The surface this antibody covered was mostly helical, with a short acidic loop at one side and a patch of leucine, isoleucine and glycine at the other. It belongs to an HPt domain-containing protein from Gammaproteobacteria. Every structure and binding outcome you will meet here came from a model, and none was measured.

Here is the target: MLNLNNLKEITDGDPELLDQLIKTFIETTREDMQELKNAVKNRQSSLVAATAHRIKGGAAIVGATQLYSMAGDMERLGINELETNYDSLLLDMQNNFTAIENLYTGFWWCI

And here is the starting Fv: VH: QVQLQQSGADLVRPGASVKLSCTASGFTITGLAMHWVKQRPEQGLEWIGRIFPDDGDTKYAPKFQDKATLTADTSSNTAYLQLSSLTSEDTAVYYCGRDLRASSWGQGTTLTVSS VL: DIVMTQSQKLMSTSVGDRVSITCKASQIVTFIVAWYQQKPGQSPKPLIYLASVRNTGVPDRFTGSGSGTDFTLTINNVQSDDLADYFCLQWLEYPYTFGAGTKLELK

Folding the sequences together gives this model.
Amino acid sequence: MLNLNNLKEITDGDPELLDQLIKTFIETTREDMQELKNAVKNRQSSLVAATAHRIKGGAAIVGATQLYSMAGDMERLGINELETNYDSLLLDMQNNFTAIENLYTGFWWCI
Amino acid sequence: QVQLQQSGADLVRPGASVKLSCTASGFTITGLAMHWVKQRPEQGLEWIGRIFPDDGDTKYAPKFQDKATLTADTSSNTAYLQLSSLTSEDTAVYYCGRDLRASSWGQGTTLTVSS
Amino acid sequence: DIVMTQSQKLMSTSVGDRVSITCKASQIVTFIVAWYQQKPGQSPKPLIYLASVRNTGVPDRFTGSGSGTDFTLTINNVQSDDLADYFCLQWLEYPYTFGAGTKLELK
């Protein structure tokens, strides 16, 4: 779910920076997921692609490989205006992100 | 309580080498990365590189790859920046830092390279 | 290398004003951006990291915002003590790169 080896380079080995990095990832991704939901609802394909691209970038930093892959797929759907697939992929992304949020809540008090 | 104390100002001739030091107090340098930054008035701040003192792993900015060598001595809690083949372009203030977000950069070491 | 561009080199303001200092990355850096304050004769002081997180001891009138390529440091209720140079930094990928700086001076 999260890859801690990649995080050492960004965090300089600092556990407080790791905690704050993950918090910032969760907060920014929560906002972007809401923006993505609205863009999908309104069939705004260019906004779907742009928002998915931002989610993909955050997922890459923390090593959230499933979300990274789904965000890449959503970005491609947005670029190609393949609107019939938006809703099912959005649901998959929402479920994956909820699982990440729940995992982080379980880890927070241990870090 | 956390401090980085850097070596004093130095005046050197072109072609020489110099080794600048950065000694930590209030924390140990093990387990953390130590960074070095160069500052010149017209060129601004330039990241030189970083070292993980535990295993000596280093990364350098490409322009410093053949100029700078980073080392650390965990027993003395000190990081070092060695600069070789000095030229006037190496005249600058050099800072060390524990990490790039933390409050404690060292006070800086002024290096002057003059013929 | 990622270029961090601070388009305003010098800004003049008055005590009590709100000032926004911008920084633009040449490619996406997500939120892996920091801001520094440097007063004459001093080391750079970390203000903000991860685009929006204040370092310990930094007054809440300093706020950071942005993600992707466009970042802003906002100083609300500018004080005379805020006379300084302000630099952005990206640390997403090597080499880490700084903006050229924005000098804030009071009228």

I'll mark antibody residues HC or LC, numbered sequentially along the heavy or light chain; residues with neither label are the target's. At the start, the HC faced E9 and the loop carrying D12 and D14, while the LC lay across the helices from L17 to T28 and from H53 to I61. Each mutant was compared with the parent, meaning the best design up to that point.

We begin with HC L100V + LC F31I + LC L50R. HC L100 grazed D12, LC F31 packed against T24, F25 and T28, and LC L50 against Q20, L21 and T24. The binder's predicted grip was greatly loosened. No reliable pose emerged. Losing a ring and bringing a charge near L21 could each have hurt, but I can't separate the edits.

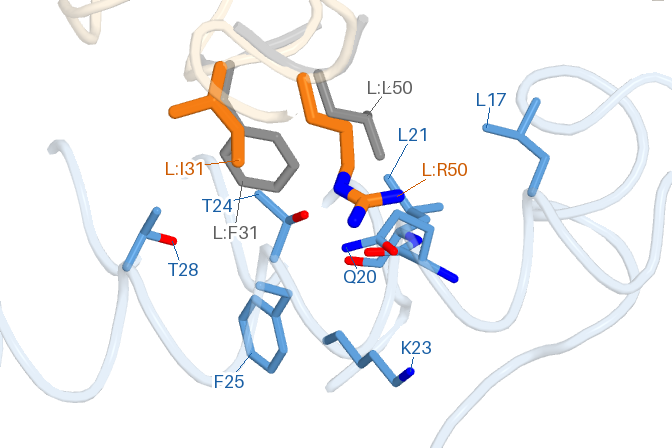
LC L50R and LC F31I, laid onto the parent's pose near L21, T24, F25 and T28, with old side chains gray, new ones orange and target residues blue. The close-ups each come from a single predicted structure, whose polar contacts are dashed; a bond that most other predictions lack is treated as absent in the text.

Next came HC L32P + HC R98F + LC L50F. HC L32 rested on D14, HC R98 had no lasting contact, and LC L50 sat on Q20, L21 and T24. The model's verdict: probable impairment. HC P32 and LC F50 kept the same partners, HC F98 found none, and HC D99, already near D14, now approached D12 too. That repulsion may have contributed, as may proline's constraint on the loop.

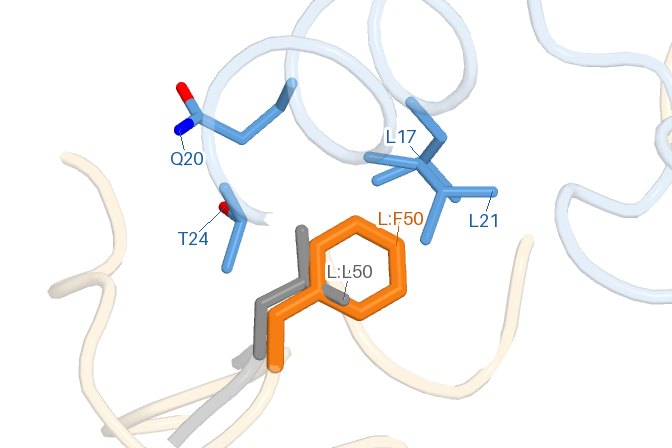
LC L50F beside L17, Q20, L21 and T24.

Now take HC G31D + LC F31Y. The glycine brushed D12 and G13, and the phenylalanine lay on T24, F25 and T28. In this mutant the predicted hold was stronger, and it became the parent. LC Y31 traded F25 for I61, while HC D31 only skimmed G13. I suspect the tyrosine, whose ring now spanned two helices, though it was not tested alone.

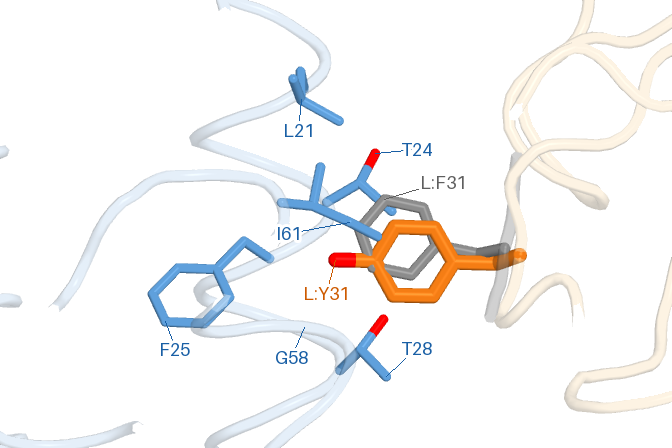
LC F31Y among T24, F25, T28 and I61.

The binder was then altered by HC R101M + LC V53Y. In this parent the arginine bonded to the I10 backbone and formed a salt bridge with D12; the valine touched Q20. The modelled grip loosened. HC M101 settled on L17, which LC W91 left. LC Y53 gained hydrogen bonds to T24 and E27, LC W91 to the I10 backbone, and LC Y96 to D12. Perhaps these did not repay the lost salt bridge in this setting, since exposed hydrogen bonds must compete with water.

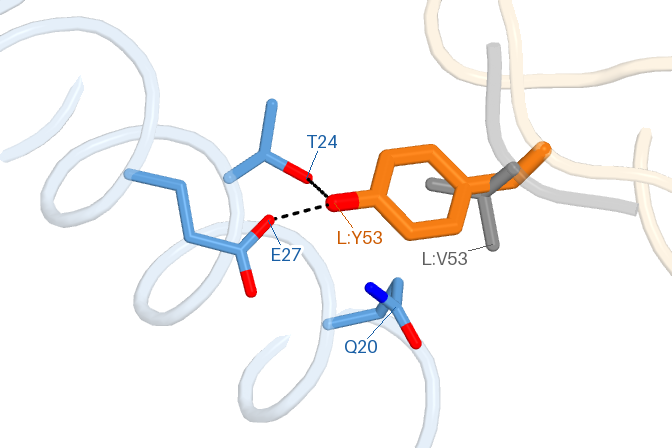
LC V53Y with Q20, T24 and E27.

Consider HC L32T + LC Y49R + LC Y94F. HC L32 leaned on D14, the framework residue LC Y49 covered L17 and Q20, and LC Y94 hydrogen-bonded to E9. The forecast on the target: probable impairment. HC T32 scarcely reached D12, LC R49 scarcely reached L17, LC F94 met E9 without the bonding hydroxyl, and LC I32 came off I10. The cost was plausibly spread over several thinned contacts.

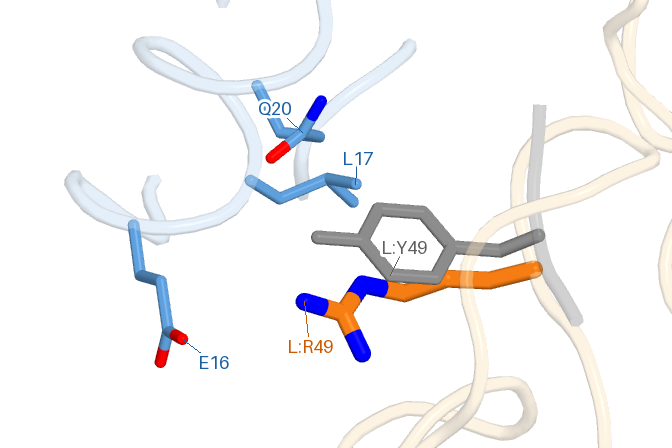
LC Y49R near E16, L17 and Q20.

Then we had HC L100V + LC Y31V + LC Y96F. HC L100 made no steady contact, LC Y31 lay on T24, T28 and I61, and LC Y96 brushed E9 and D12. Here the computed hold was much weaker, with no trustworthy pose. Like the first mutant, this one swapped the LC 31 ring for a branched aliphatic group, probably too small to span the patch. But both also carried HC L100V, so the blame stayed ambiguous.

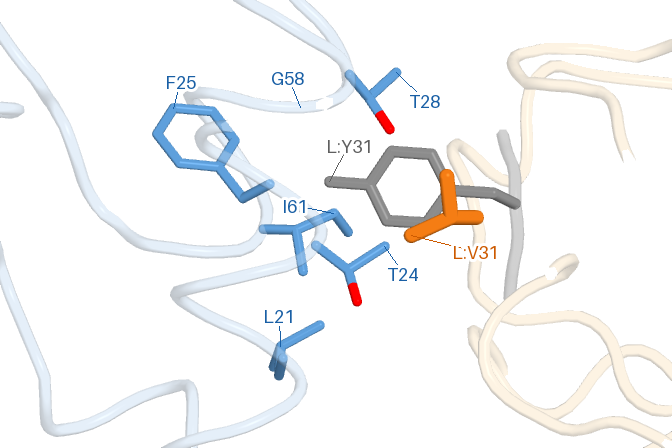
LC Y31V facing T24, F25, T28 and I61.

The next pair was HC L32V + HC D99G. The leucine packed on D14, and the aspartate sat close to that same negative charge. The predicted grip tightened, and both edits were carried forward. HC V32 now packed on D12, HC G99 lightly touched it, and HC L100 gained a backbone hydrogen bond to it. HC F52 also picked up E9, and HC R101 picked up L17. My reading is that removing a repelling carboxylate let the HC settle against the acidic loop, possibly with the valine's help.

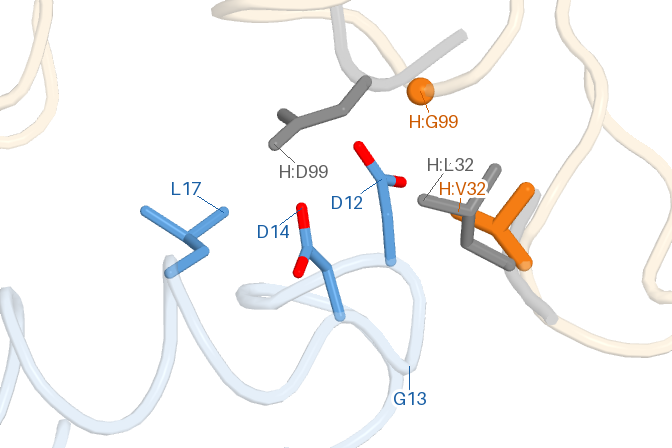
HC L32V and HC D99G beside D12, G13 and D14.

From there we tried HC K59H + HC L100N + LC I32Y. HC K59 had no regular partner, HC L100 made that backbone bond to D12, and LC I32 nestled against I10 and I61. The prediction: probable impairment, and severe. The model could not place the antibody with confidence. Tyrosine may have been too bulky between two isoleucines, or HC L100 may have been needed to shape its loop.

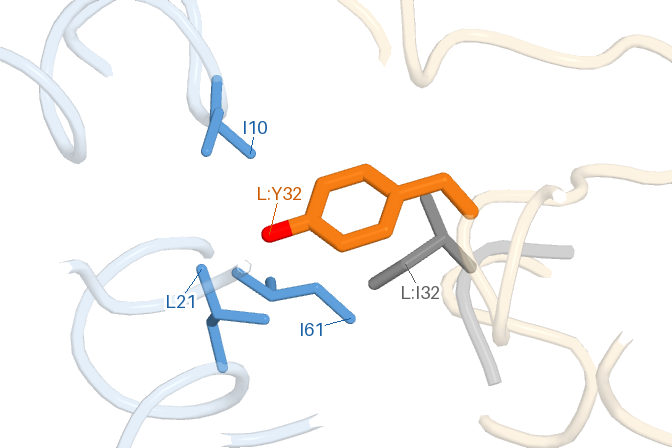
LC I32Y with I10, L21 and I61.

LC Y49I + LC L50G changed two neighbours, the tyrosine on L17 and Q20 and the leucine on Q20 and L21. This mutant's hold was computed to be far weaker. Again there was no dependable pose. Removing a ring and a whole side chain together likely stripped the cover from the target's two leucines.

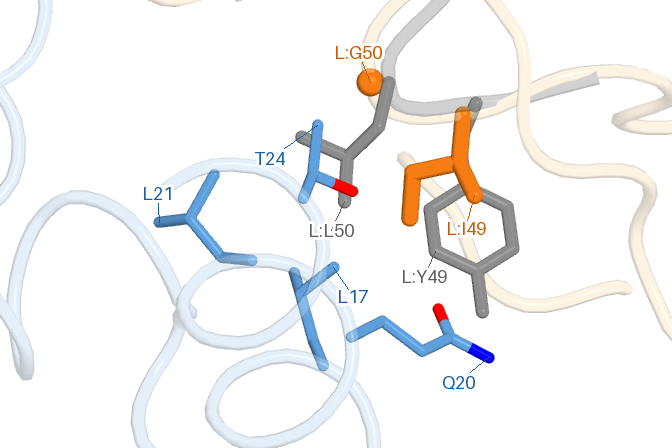
LC Y49I and LC L50G opposite L17, Q20, L21 and T24.

With LC Y31H + LC Y49L, the binder gave up two tyrosines, one on T24 and T28, the other on L17 and Q20. Its expected grip loosened sharply. LC H31 only grazed L21, T24 and I61, and LC L49 only grazed L17. LC T30 also lost G57, and HC F52 lost E9. The smaller replacements apparently could not fill the space that the broad rings had occupied.

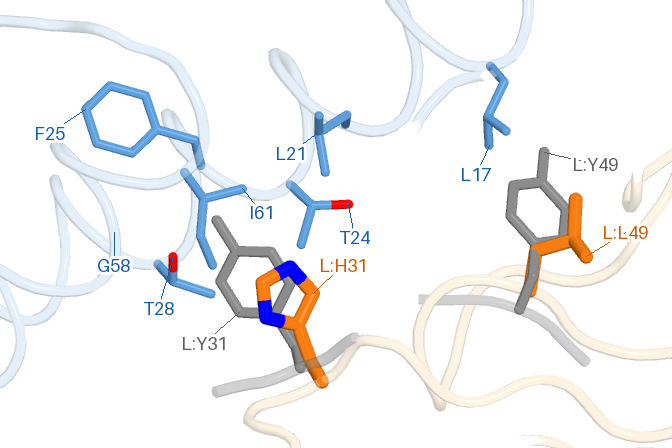
LC Y31H and LC Y49L near L17, L21, T24, T28 and I61.

We move to LC W91H + LC Y94L. The tryptophan packed on I10, while the tyrosine both lay against E9 and hydrogen-bonded to it. The modelled result: probable impairment. LC H91 hardly met I10, LC L94 had no stable contact, and HC F52 and HC D57 drew away from E9. Losing aromatic surface and a hydrogen bond presumably outweighed any relief from separating HC D57 and E9.

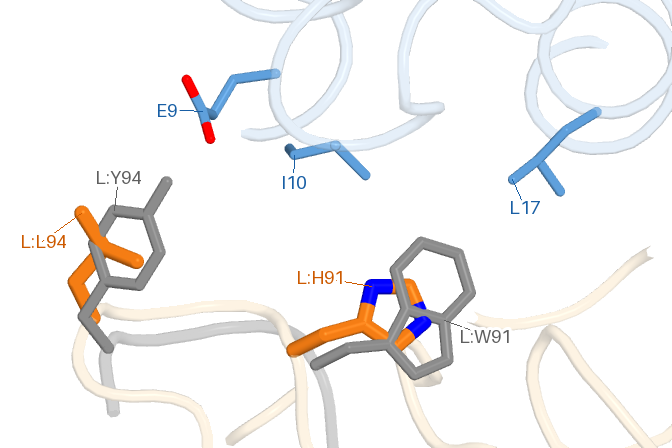
LC W91H and LC Y94L beside E9, I10 and L17.

Now HC R50T + HC G99D + LC Y94N. HC R50 formed a salt bridge with E9, LC Y94 bonded to the same glutamate, and HC G99 just touched D12. In this mutant the predicted hold was much weaker. No convincing pose was found. E9 had lost both polar partners and an acid had returned beside the acidic loop, so I would suspect electrostatics.

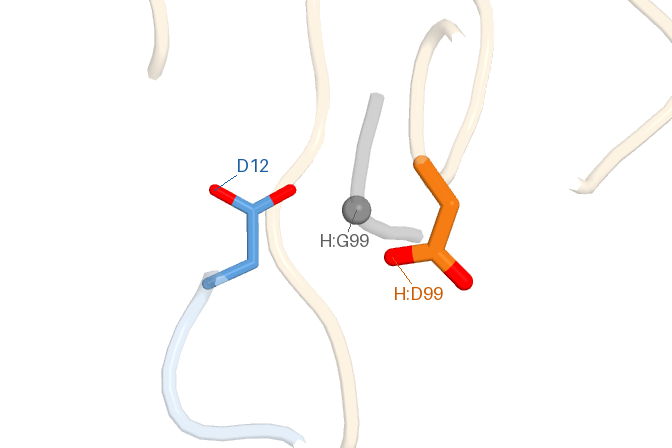
HC G99D next to D12.

Two leucines came in with HC D31L + LC T30L. The aspartate skimmed G13, and the threonine rested on G57 and I61. The computed grip stayed about as it was, and the parent was retained. Each leucine repeated its predecessor's contacts. Both positions seemed tolerant, which also suggests that HC D31 had added little earlier.

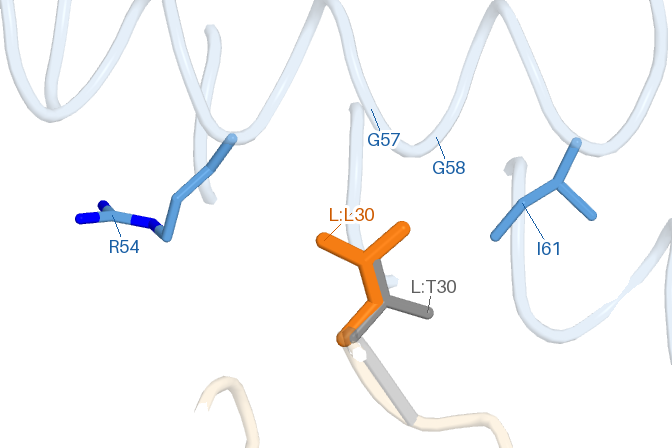
LC T30L over G57, G58 and I61.

Then came HC D31A + HC F52M + HC D55S. The two aspartates lightly touched G13 and K8, respectively, and the phenylalanine covered K8, E9 and D12. The prediction here: probable impairment. HC A31 still brushed G13, HC S55 had no lasting contact, and HC M52 merely grazed D12 and G13. The flat ring was the likeliest loss, though an acid near K8 may also have mattered.

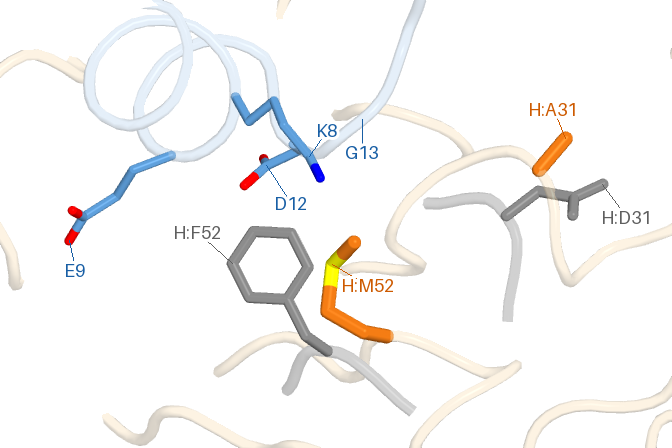
HC F52M and HC D31A near K8, E9, D12 and G13.

Look next at HC K59R + HC R101G + LC Y96P. The lysine had no steady partner, the arginine by now packed on L17, and the tyrosine brushed E9. The modelled hold was stronger, making this the new parent. HC R59 just reached E9, HC G101 just reached D12, and LC P96 had no regular contact. The larger changes lay elsewhere. HC R98 formed a salt bridge with D14, HC A102 took over L17, and LC I28 met H53. HC D57 moved away from the like-charged E9, although HC F52 lost E9 too and HC D54 lost a salt bridge with K8. Glycine may have let the HC loop rearrange as methionine had not, but three edits shared this result.

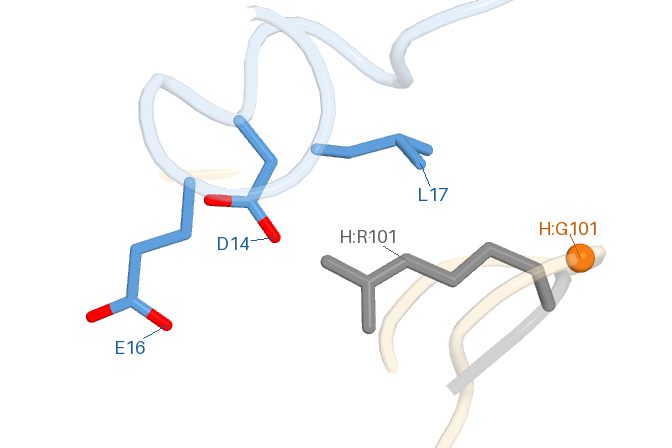
HC R101G with D14, E16 and L17.

The binder was then given HC F52Y + LC Y49S. The phenylalanine lay on K8 and D12, and the tyrosine on L17 and Q20. Its predicted grip loosened. HC Y52 kept both partners and added a hydrogen bond to the K8 backbone, but LC S49 barely reached L17, and HC A102 slipped off it. Uncovering L17 probably cost more than the new bond returned.

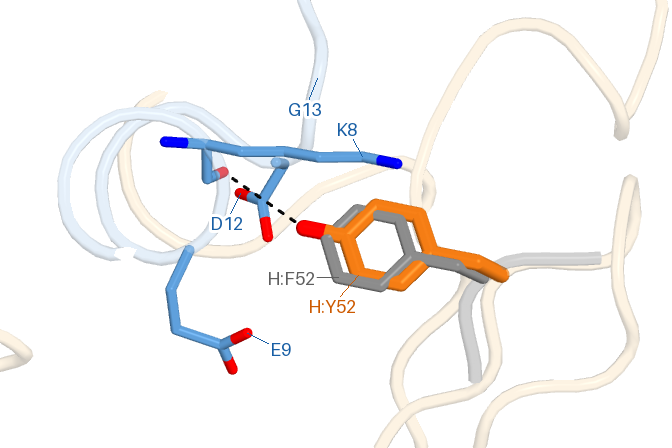
HC F52Y beside K8, E9, D12 and G13.

The best design overall therefore carried HC G31D + HC L32V + HC K59R + HC D99G + HC R101G + LC F31Y + LC Y96P. It was predicted to bind far better than the start, with moderate confidence in the interface.

Here is its sequence: VH: QVQLQQSGADLVRPGASVKLSCTASGFTITDVAMHWVKQRPEQGLEWIGRIFPDDGDTRYAPKFQDKATLTADTSSNTAYLQLSSLTSEDTAVYYCGRGLGASSWGQGTTLTVSS VL: DIVMTQSQKLMSTSVGDRVSITCKASQIVTYIVAWYQQKPGQSPKPLIYLASVRNTGVPDRFTGSGSGTDFTLTINNVQSDDLADYFCLQWLEYPPTFGAGTKLELK

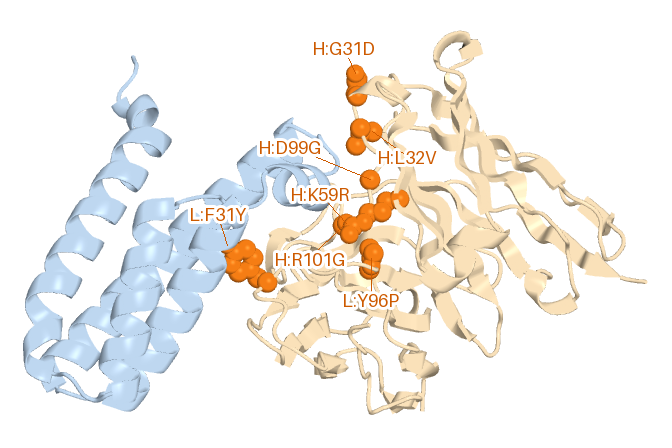
The final complex, with the target pale blue, the binder pale orange and side chains that differ from the start as orange spheres.

So what did this target want? At the acidic end, the predictions favored arginines at HC 50 and HC 98 for E9 and D14, and a close fit around D12 from HC V32, HC H35 and the backbones of HC A33 and HC L100. They favored glycines at HC 99 and HC 101, and a ring at HC 52 over K8 and D12.

Across the helices they favored aromatic and greasy cover: LC Y31 on T24 and I61, LC Y49 and LC L50 over L17, Q20 and L21, LC W91 on I10, and LC I32 between I10 and I61. HC 31 and LC 30 looked forgiving.

What they argued against was an acid at HC 99, taking away E9's polar partners, and giving up the rings at LC 31, LC 49, LC 91 or HC 52. Every mutant that replaced LC Y49 or HC L100 fared worse in the model, and extra hydrogen bonds did not rescue mutants that lost contacts elsewhere. Since edits always came in groups, treat each single-position preference as an inference.